The starting design was a 68-residue minibinder whose two helices lay across a largely helical face of its target, a bacterial PIN domain-containing protein. Every structure and outcome described here came from computation, and none from an experiment.

Target sequence: MGKKYLIDSNCIIDFCNGKLPAPARELFFAIEQPVISVITQIEVLGFEIAERKEEKLLNDFISIATILPLNLPVALKTIEIKKRARIKLPDAVIAATALHVNSILLTRNVSDFKHIAGLKLQNPWDL

Starting binder sequence: NKEEKRELQIRFYIALLYQLKEFERALREVIEENPEDEELKKIVRKILKEARKIHRKLWKKIRKLAKQ

On the binder's first helix, F12, Y13, L16 and L20 lined a patch formed by target Q41, I42 and L45, and Q19 hydrogen-bonded to the backbone of target L70. Binder F23 sat among target L70, A75, T78, L89 and V93, while binder A26, L27 and V30 continued over target L72 and I79. The second helix ran back alongside, from binder I43 at target K83 to binder K61 at target L45. Each candidate was made from, and compared with, the parent sequence, meaning the best design up to that point. Residues below belong to the binder unless marked as the target's.

Candidate 1 carried V44M/I54F, at second-helix positions that had rested on target I79 and I42, respectively. The pair was predicted to impair binding severely. The binder could no longer be placed reliably on the target. Both replacements were larger and may have crowded the interface, but their effects could not be separated.

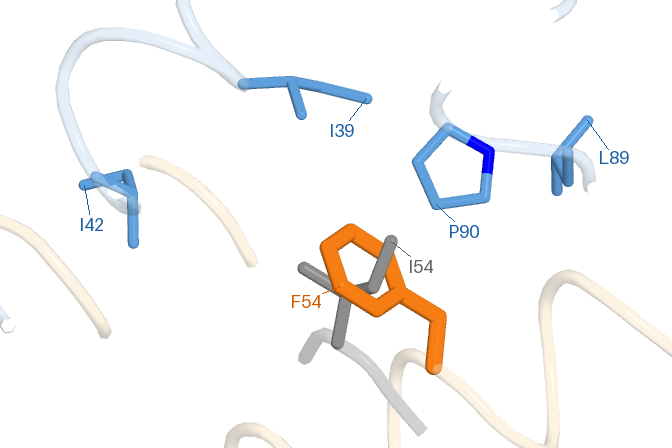
I54F is shown near target I39, I42, L89 and P90, with the old side chain in gray, the new one in orange and target residues in blue. Dashes in these pictures mark polar contacts in a single prediction; the description keeps to bonds found in a majority of the models.

In candidate 2, F23L/E36G replaced the ring surrounded by target L70, A75, T78, L89 and V93, along with a loop glutamate that had no lasting target contact. The result was computed to be highly unfavorable, and no dependable binding mode emerged. Leucine probably filled this hydrophobic pocket less completely than phenylalanine, although a more flexible loop could also have contributed.

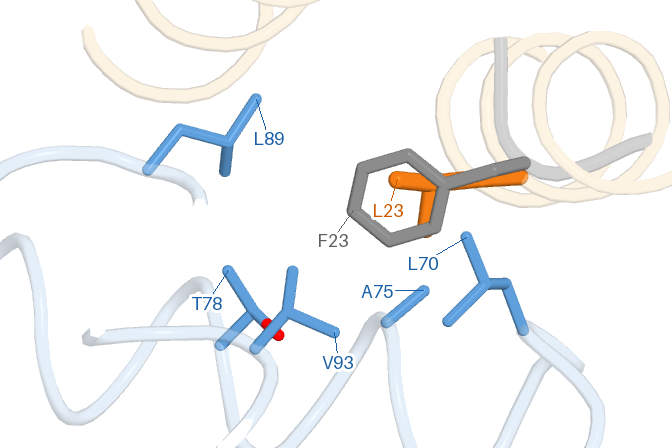
F23L is shown among target L70, A75, T78, L89 and V93.

Candidate 3, Q19W/F23N, altered the same phenylalanine and the glutamine that lay against target V38 and P69 and bonded to the target L70 backbone. Predicted binding diminished sharply, leaving the binder's position uncertain. A polar amide would be expected to suit the pocket poorly, and tryptophan may not have reproduced the glutamine's hydrogen bond.

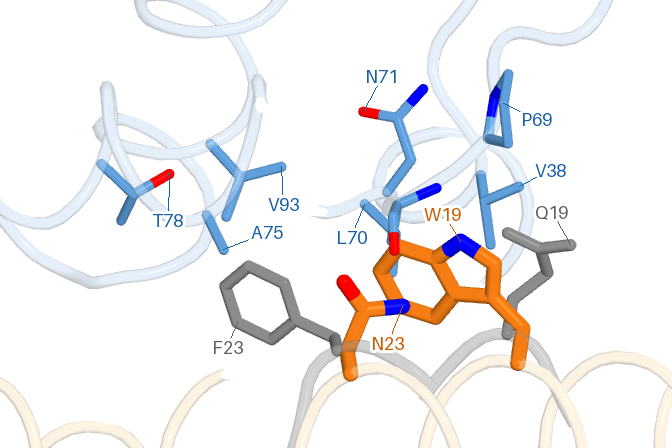
Q19W/F23N is overlaid on the parent pose, with target V38, P69, L70, A75, T78 and V93.

Candidate 4 introduced A15G/L16N into the first helix, where A15 had no persistent partner and L16 met target Q41 and I42. These changes were predicted to improve binding, and the candidate became the parent sequence. N16 lay against target V38 and I42, Q19 added packing against target L70, and G15 remained out of contact. A smaller, polar residue at position 16 may have let the helix settle more closely, though the glycine's share was unknown.

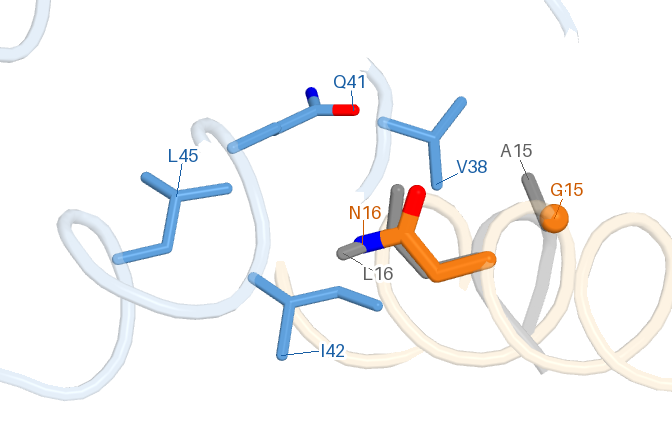
A15G/L16N is shown with target V38, Q41, I42 and L45.

Candidate 5 replaced two aromatic residues through Y13A/F23N. Y13 had covered target L45 and hydrogen-bonded to its backbone, while F23 occupied the pocket between target L70 and L89. The combination was predicted to be strongly deleterious. No reliable complex was obtained, plausibly because two separate anchoring points had been removed at once.

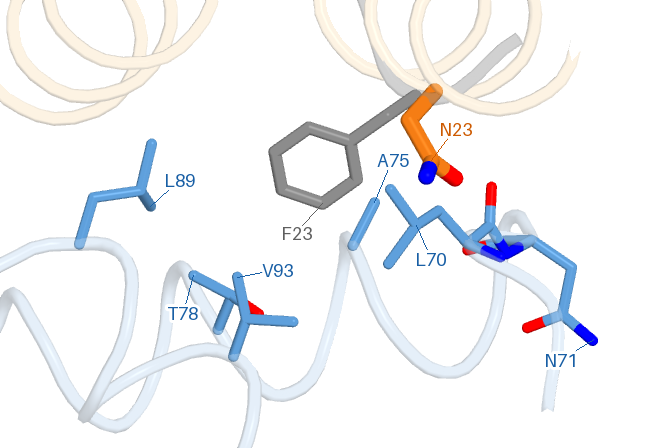
F23N is superimposed on the parent pose, beside target L70, A75, T78, L89 and V93.

Candidate 6, E22D/L58I, involved a glutamate that grazed target L70 and a leucine that leaned on target I42. It was predicted to be neutral and was not kept. D22 and I58 made the same contacts as their predecessors, consistent with changes that preserved charge and hydrophobicity.

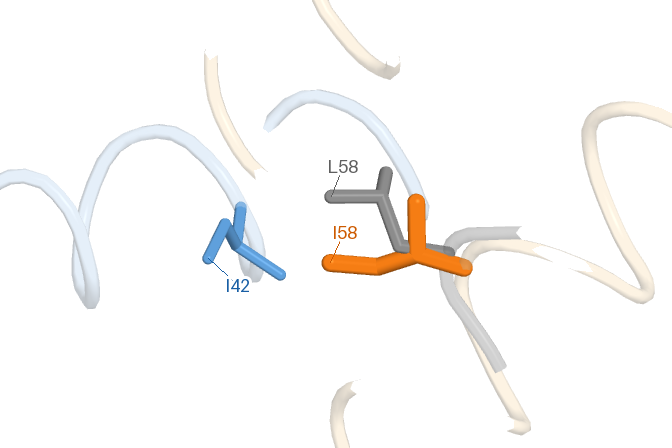
L58I is shown next to target I42.

L20M/E50K defined candidate 7. L20 had touched target I42, whereas E50 formed a salt bridge with target K82 and both packed against target L89 and bonded to its backbone. Computed binding was essentially unchanged, so the parent sequence stayed. M20 still met target I42 and K50 still met target L89, but both polar interactions were gone, as was the contact between F23 and target L89. The salt bridge may have contributed little overall, as is common for ion pairs exposed to water.

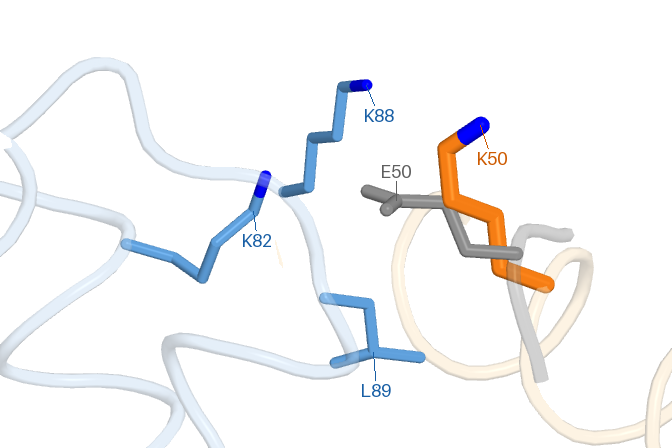
E50K is shown with target K82, K88 and L89.

Candidate 8 made two second-helix isoleucines polar with I43T/I47E. I43 had rested on target K83, and I47 on target I79, K82 and L89. The pair was computed to be unfavorable. T43 only brushed target I79 and K83. E47 kept target I79 and K82, lost target L89, and took over the salt bridge to target K82 from E50. Elsewhere, Q9 and N16 gained hydrogen bonds, but L20 and V30 lost their packing on target I42 and I79, respectively. The new polar interactions apparently did not repay the lost hydrophobic contact.

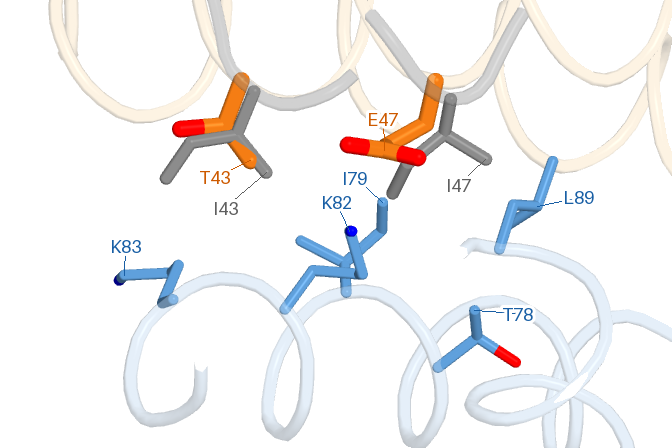
I43T/I47E is shown against target T78, I79, K82, K83 and L89.

Candidate 9, Q9K/A66E, changed a residue toward each end of the chain, neither in regular contact with the target. It was predicted to boost binding, and both changes entered the parent sequence. K9 hydrogen-bonded to the backbone of target L45, E66 found no partner, and L20 eased away from target I42. The lysine's longer reach offered the simplest explanation, but an electrostatic or helix-stabilizing role for E66 was not excluded.

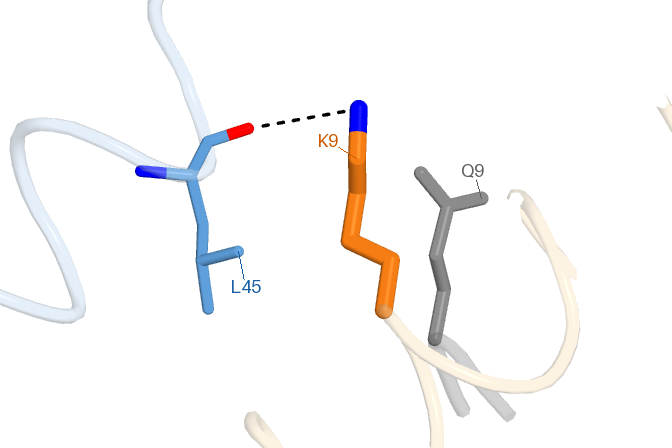
Q9K is shown beside target L45.

Candidate 10 carried F12L/V30I. In the parent sequence, F12 now lay on target L45 and I62, and V30 on target I79. No appreciable effect on binding was predicted, and neither change was retained. L12 kept only target L45, while I30 spread across target L72, L76 and I79. The loss and gain may have offset each other, or both may have mattered little.

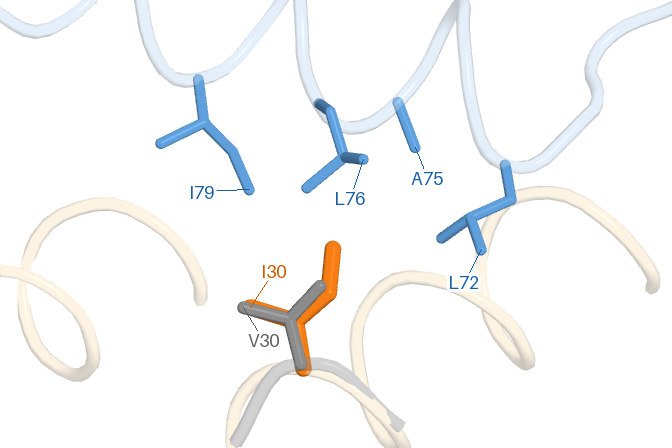
V30I is shown with target L72, A75, L76 and I79.

In candidate 11, K9W/L40Q replaced the lysine bonded to the target L45 backbone and a leucine at the fringe of target I79 and K83. The changes were predicted to diminish binding. W9 packed against target L45 and N59 and hydrogen-bonded to the latter, Q40 stayed peripheral, and L20, L27 and I54 gained packing. However, the backbone bond from position 9 disappeared, as did one from Y13 to target G46. Those bonds may have been worth more than the added surface, although L40Q could also have weakened the binder's own fold.

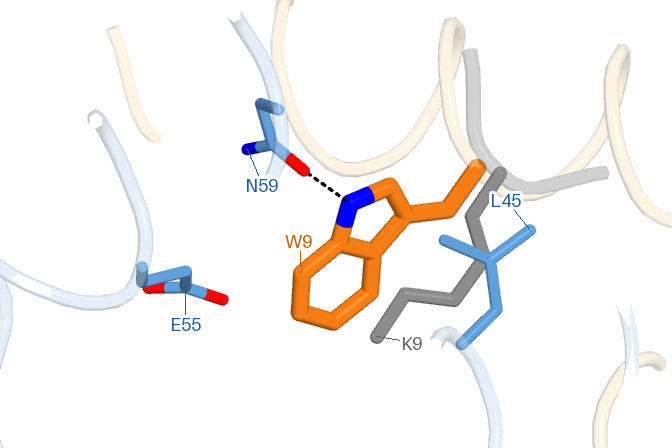
K9W is shown near target L45, E55 and N59.

Candidate 12, V30Y/I54L, altered the valine on target I79 and an isoleucine that by then only skirted target I39, L89 and P90. A deleterious effect was predicted. Y30 lay on target L76 and I79, and L54 remained marginal. L27 and L40 gained contacts with target A75 and I79, respectively, but K9 lost its bond to target L45. The bulky tyrosine may have shifted the first helix, or position 54 may have preferred the shape of isoleucine.

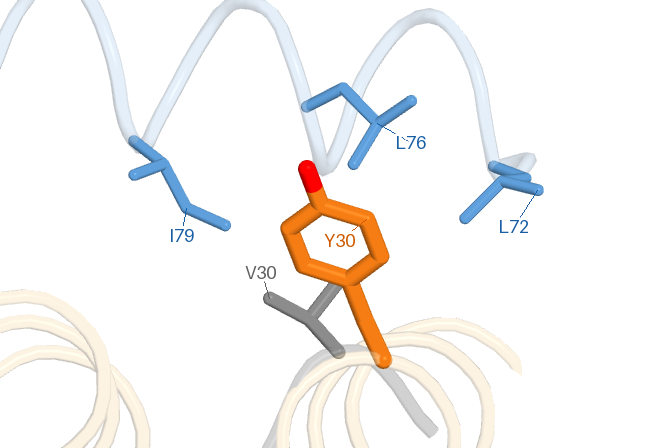
V30Y is shown alongside target L72, L76 and I79.

Candidate 13 removed one phenylalanine and added another through F12N/L20F. F12 had contacted target L45 and I62, while L20 scarcely reached target I42 and L70. This exchange was computed to be favorable and gave the new parent sequence. F20 packed against target I39, I42 and L70, and N12 retained target L45. The ring likely filled hydrophobic space that neither leucine nor the earlier methionine had occupied, though its effect was not isolated from that of F12N.

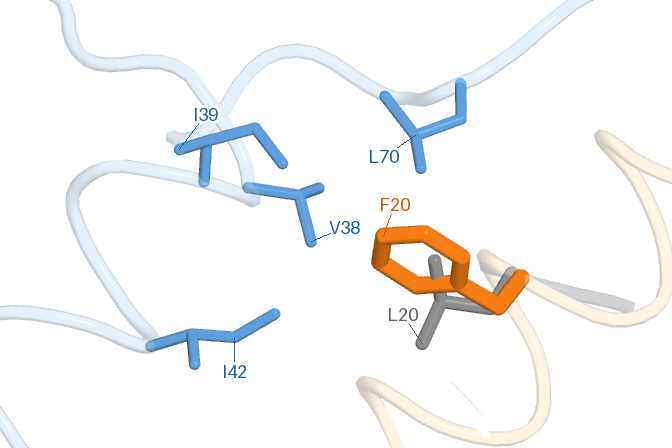
L20F is shown among target V38, I39, I42 and L70.

Candidate 14 combined I43T/A51S, at an isoleucine lying on target K83 and an alanine just within reach of target L89. Predicted binding held level, and the parent sequence was kept. T43 contacted target K82 and K83, S51 stayed at the margin, and L27 picked up target A75. Tolerance of threonine here suggested that I47E had been the more damaging change in candidate 8.

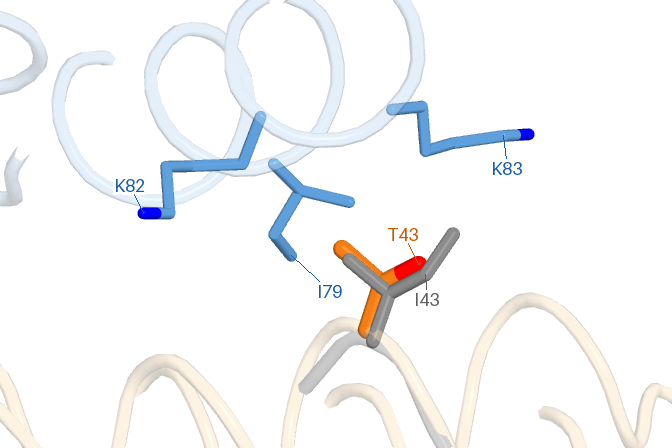
I43T is shown with target I79, K82 and K83.

Candidate 15, R45E/K57D, reversed two positive charges on the second helix, neither of which had a stable target partner. The reversal was predicted to be neutral and was not carried forward. Neither acidic residue engaged the target, which probably explained the tolerance. New contacts from L27 to target A75 and from L40 to target I79 brought no evident benefit.

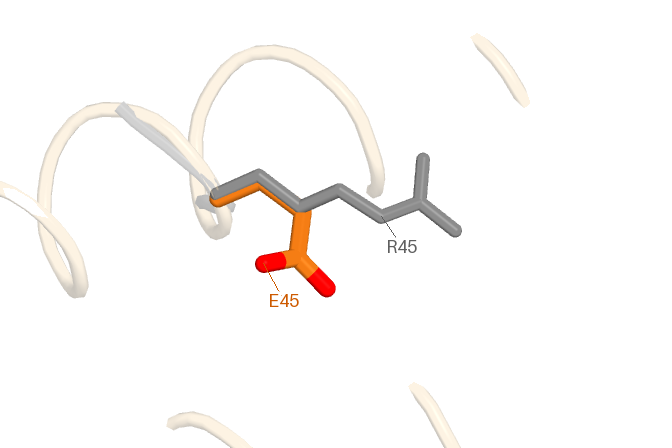
R45E is shown with no target residue near enough to be drawn.

With I14K/K46D, candidate 16 changed one position on each helix, again without sustained target contacts. Binding was computed to be about the same, and the parent sequence remained. K14 and D46 also stayed clear of the target, presumably leaving their charges solvated.

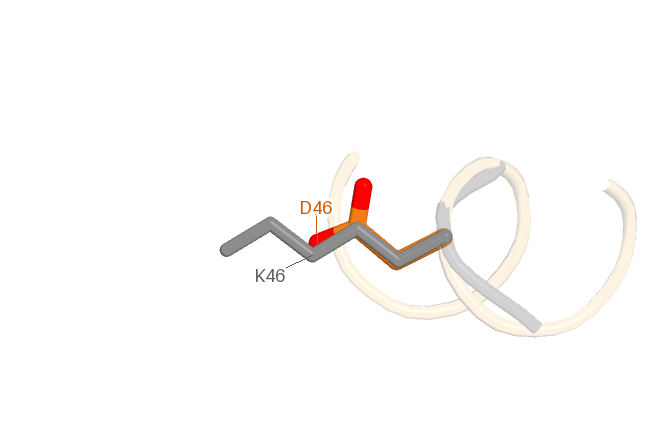
K46D is shown without target residues, none being close by.

Candidate 17 introduced A26N/H55E, where A26 had sat against target L72 and H55 had no consistent contact. The pair was predicted neither to improve nor to impair binding and was set aside. N26 still touched target L72, and the new glutamate remained unengaged. Position 26 seemed open enough to accept a somewhat larger, polar side chain.

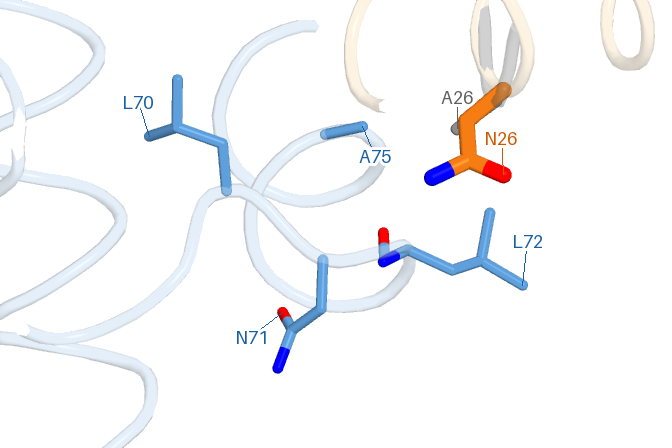
A26N is shown near target L70, N71, L72 and A75.

Candidate 18, F23L/L27K, changed the phenylalanine enclosed by target L70, A75, T78, L89 and V93 and the leucine one turn away on target I79. A large loss of binding was predicted, and no well-defined arrangement of the two proteins was found. Shrinking the pocket residue while putting a charge beside target I79 probably disrupted the hydrophobic center of the interface, even with F20 present.

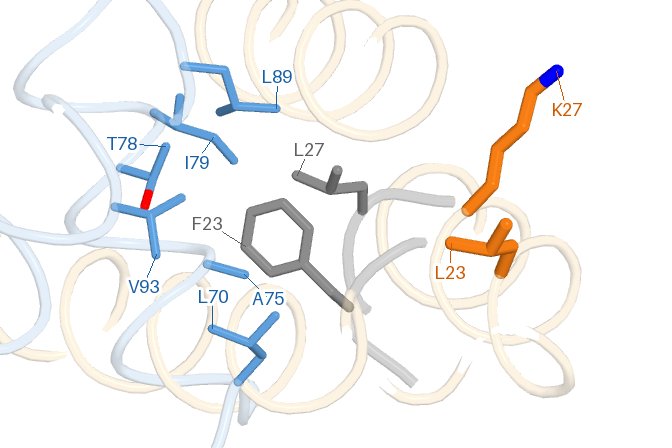
F23L/L27K is overlaid on the parent pose, with target L70, A75, T78, I79, L89 and V93.

Candidate 19 carried N12A/I43T, at residues that had contacted target L45 and K83, respectively. Its computed effect was negligible, and it did not replace the parent sequence. A12 still met target L45, and T43 lay on target K82 and K83. Position 12 thus appeared not to need asparagine, which pointed toward L20F as the likelier source of the gain in candidate 13.

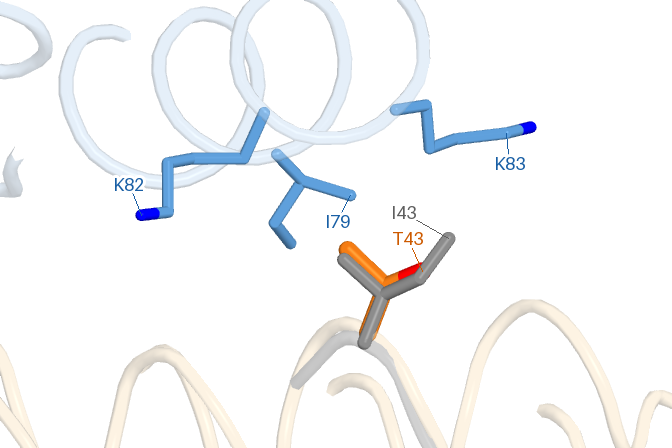
I43T is shown beside target I79, K82 and K83.

The best design overall was candidate 13, which differed from the start by Q9K/F12N/A15G/L16N/L20F/A66E. It was predicted to bind far better than the starting design, through a confidently modelled interface. In that model, N16 hydrogen-bonded to target Q41, K5 formed a salt bridge with target E55, and I54 rested on target P90, while the K9 backbone bond was no longer a steady feature.

Final binder sequence: NKEEKRELKIRNYIGNLYQFKEFERALREVIEENPEDEELKKIVRKILKEARKIHRKLWKKIRKLEKQ

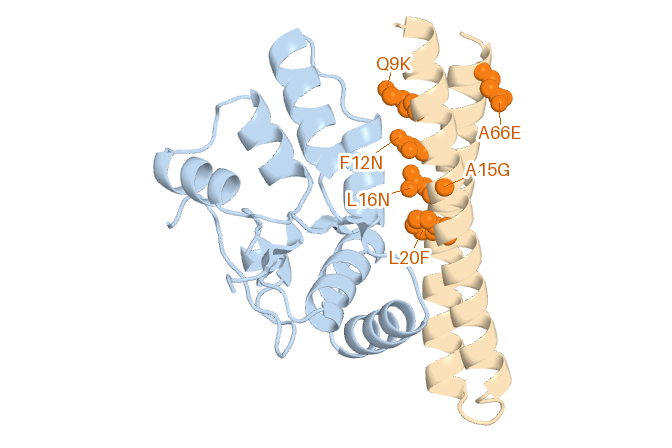
The final complex is shown with the target in pale blue, the binder in pale orange and the side chains that differ from the start as orange spheres.

Taken together, the predictions favored a hydrophobic center built around phenylalanine at position 23, in the pocket of target L70, A75, T78, L89 and V93. Every candidate with leucine or asparagine there fared far worse, although each carried a second change. They also favored an aromatic ring at position 20 against target I39, I42 and L70, and aliphatic residues at positions 27, 30, 44 and 47 around target I79. Beside this core, the best design used a small polar residue at position 16, with Y13 and Q19 bonding to the backbone of target L45 and L70, respectively. Candidates with lysine at position 9 outranked the glutamine parent and the tryptophan variant they were compared with.

Positions 12, 26, 43 and 50 accepted different chemistry, and altered charges at positions 14, 45, 46, 55 and 57 made little computed difference. With the caution that all changes came in pairs, the predictions argued against shrinking F23, placing charge at position 27 or 47, adding much bulk at position 30 or 44, and replacing I54. Extra contacts alone did not ensure better predicted binding, particularly when hydrophobic packing or backbone hydrogen bonds were lost elsewhere.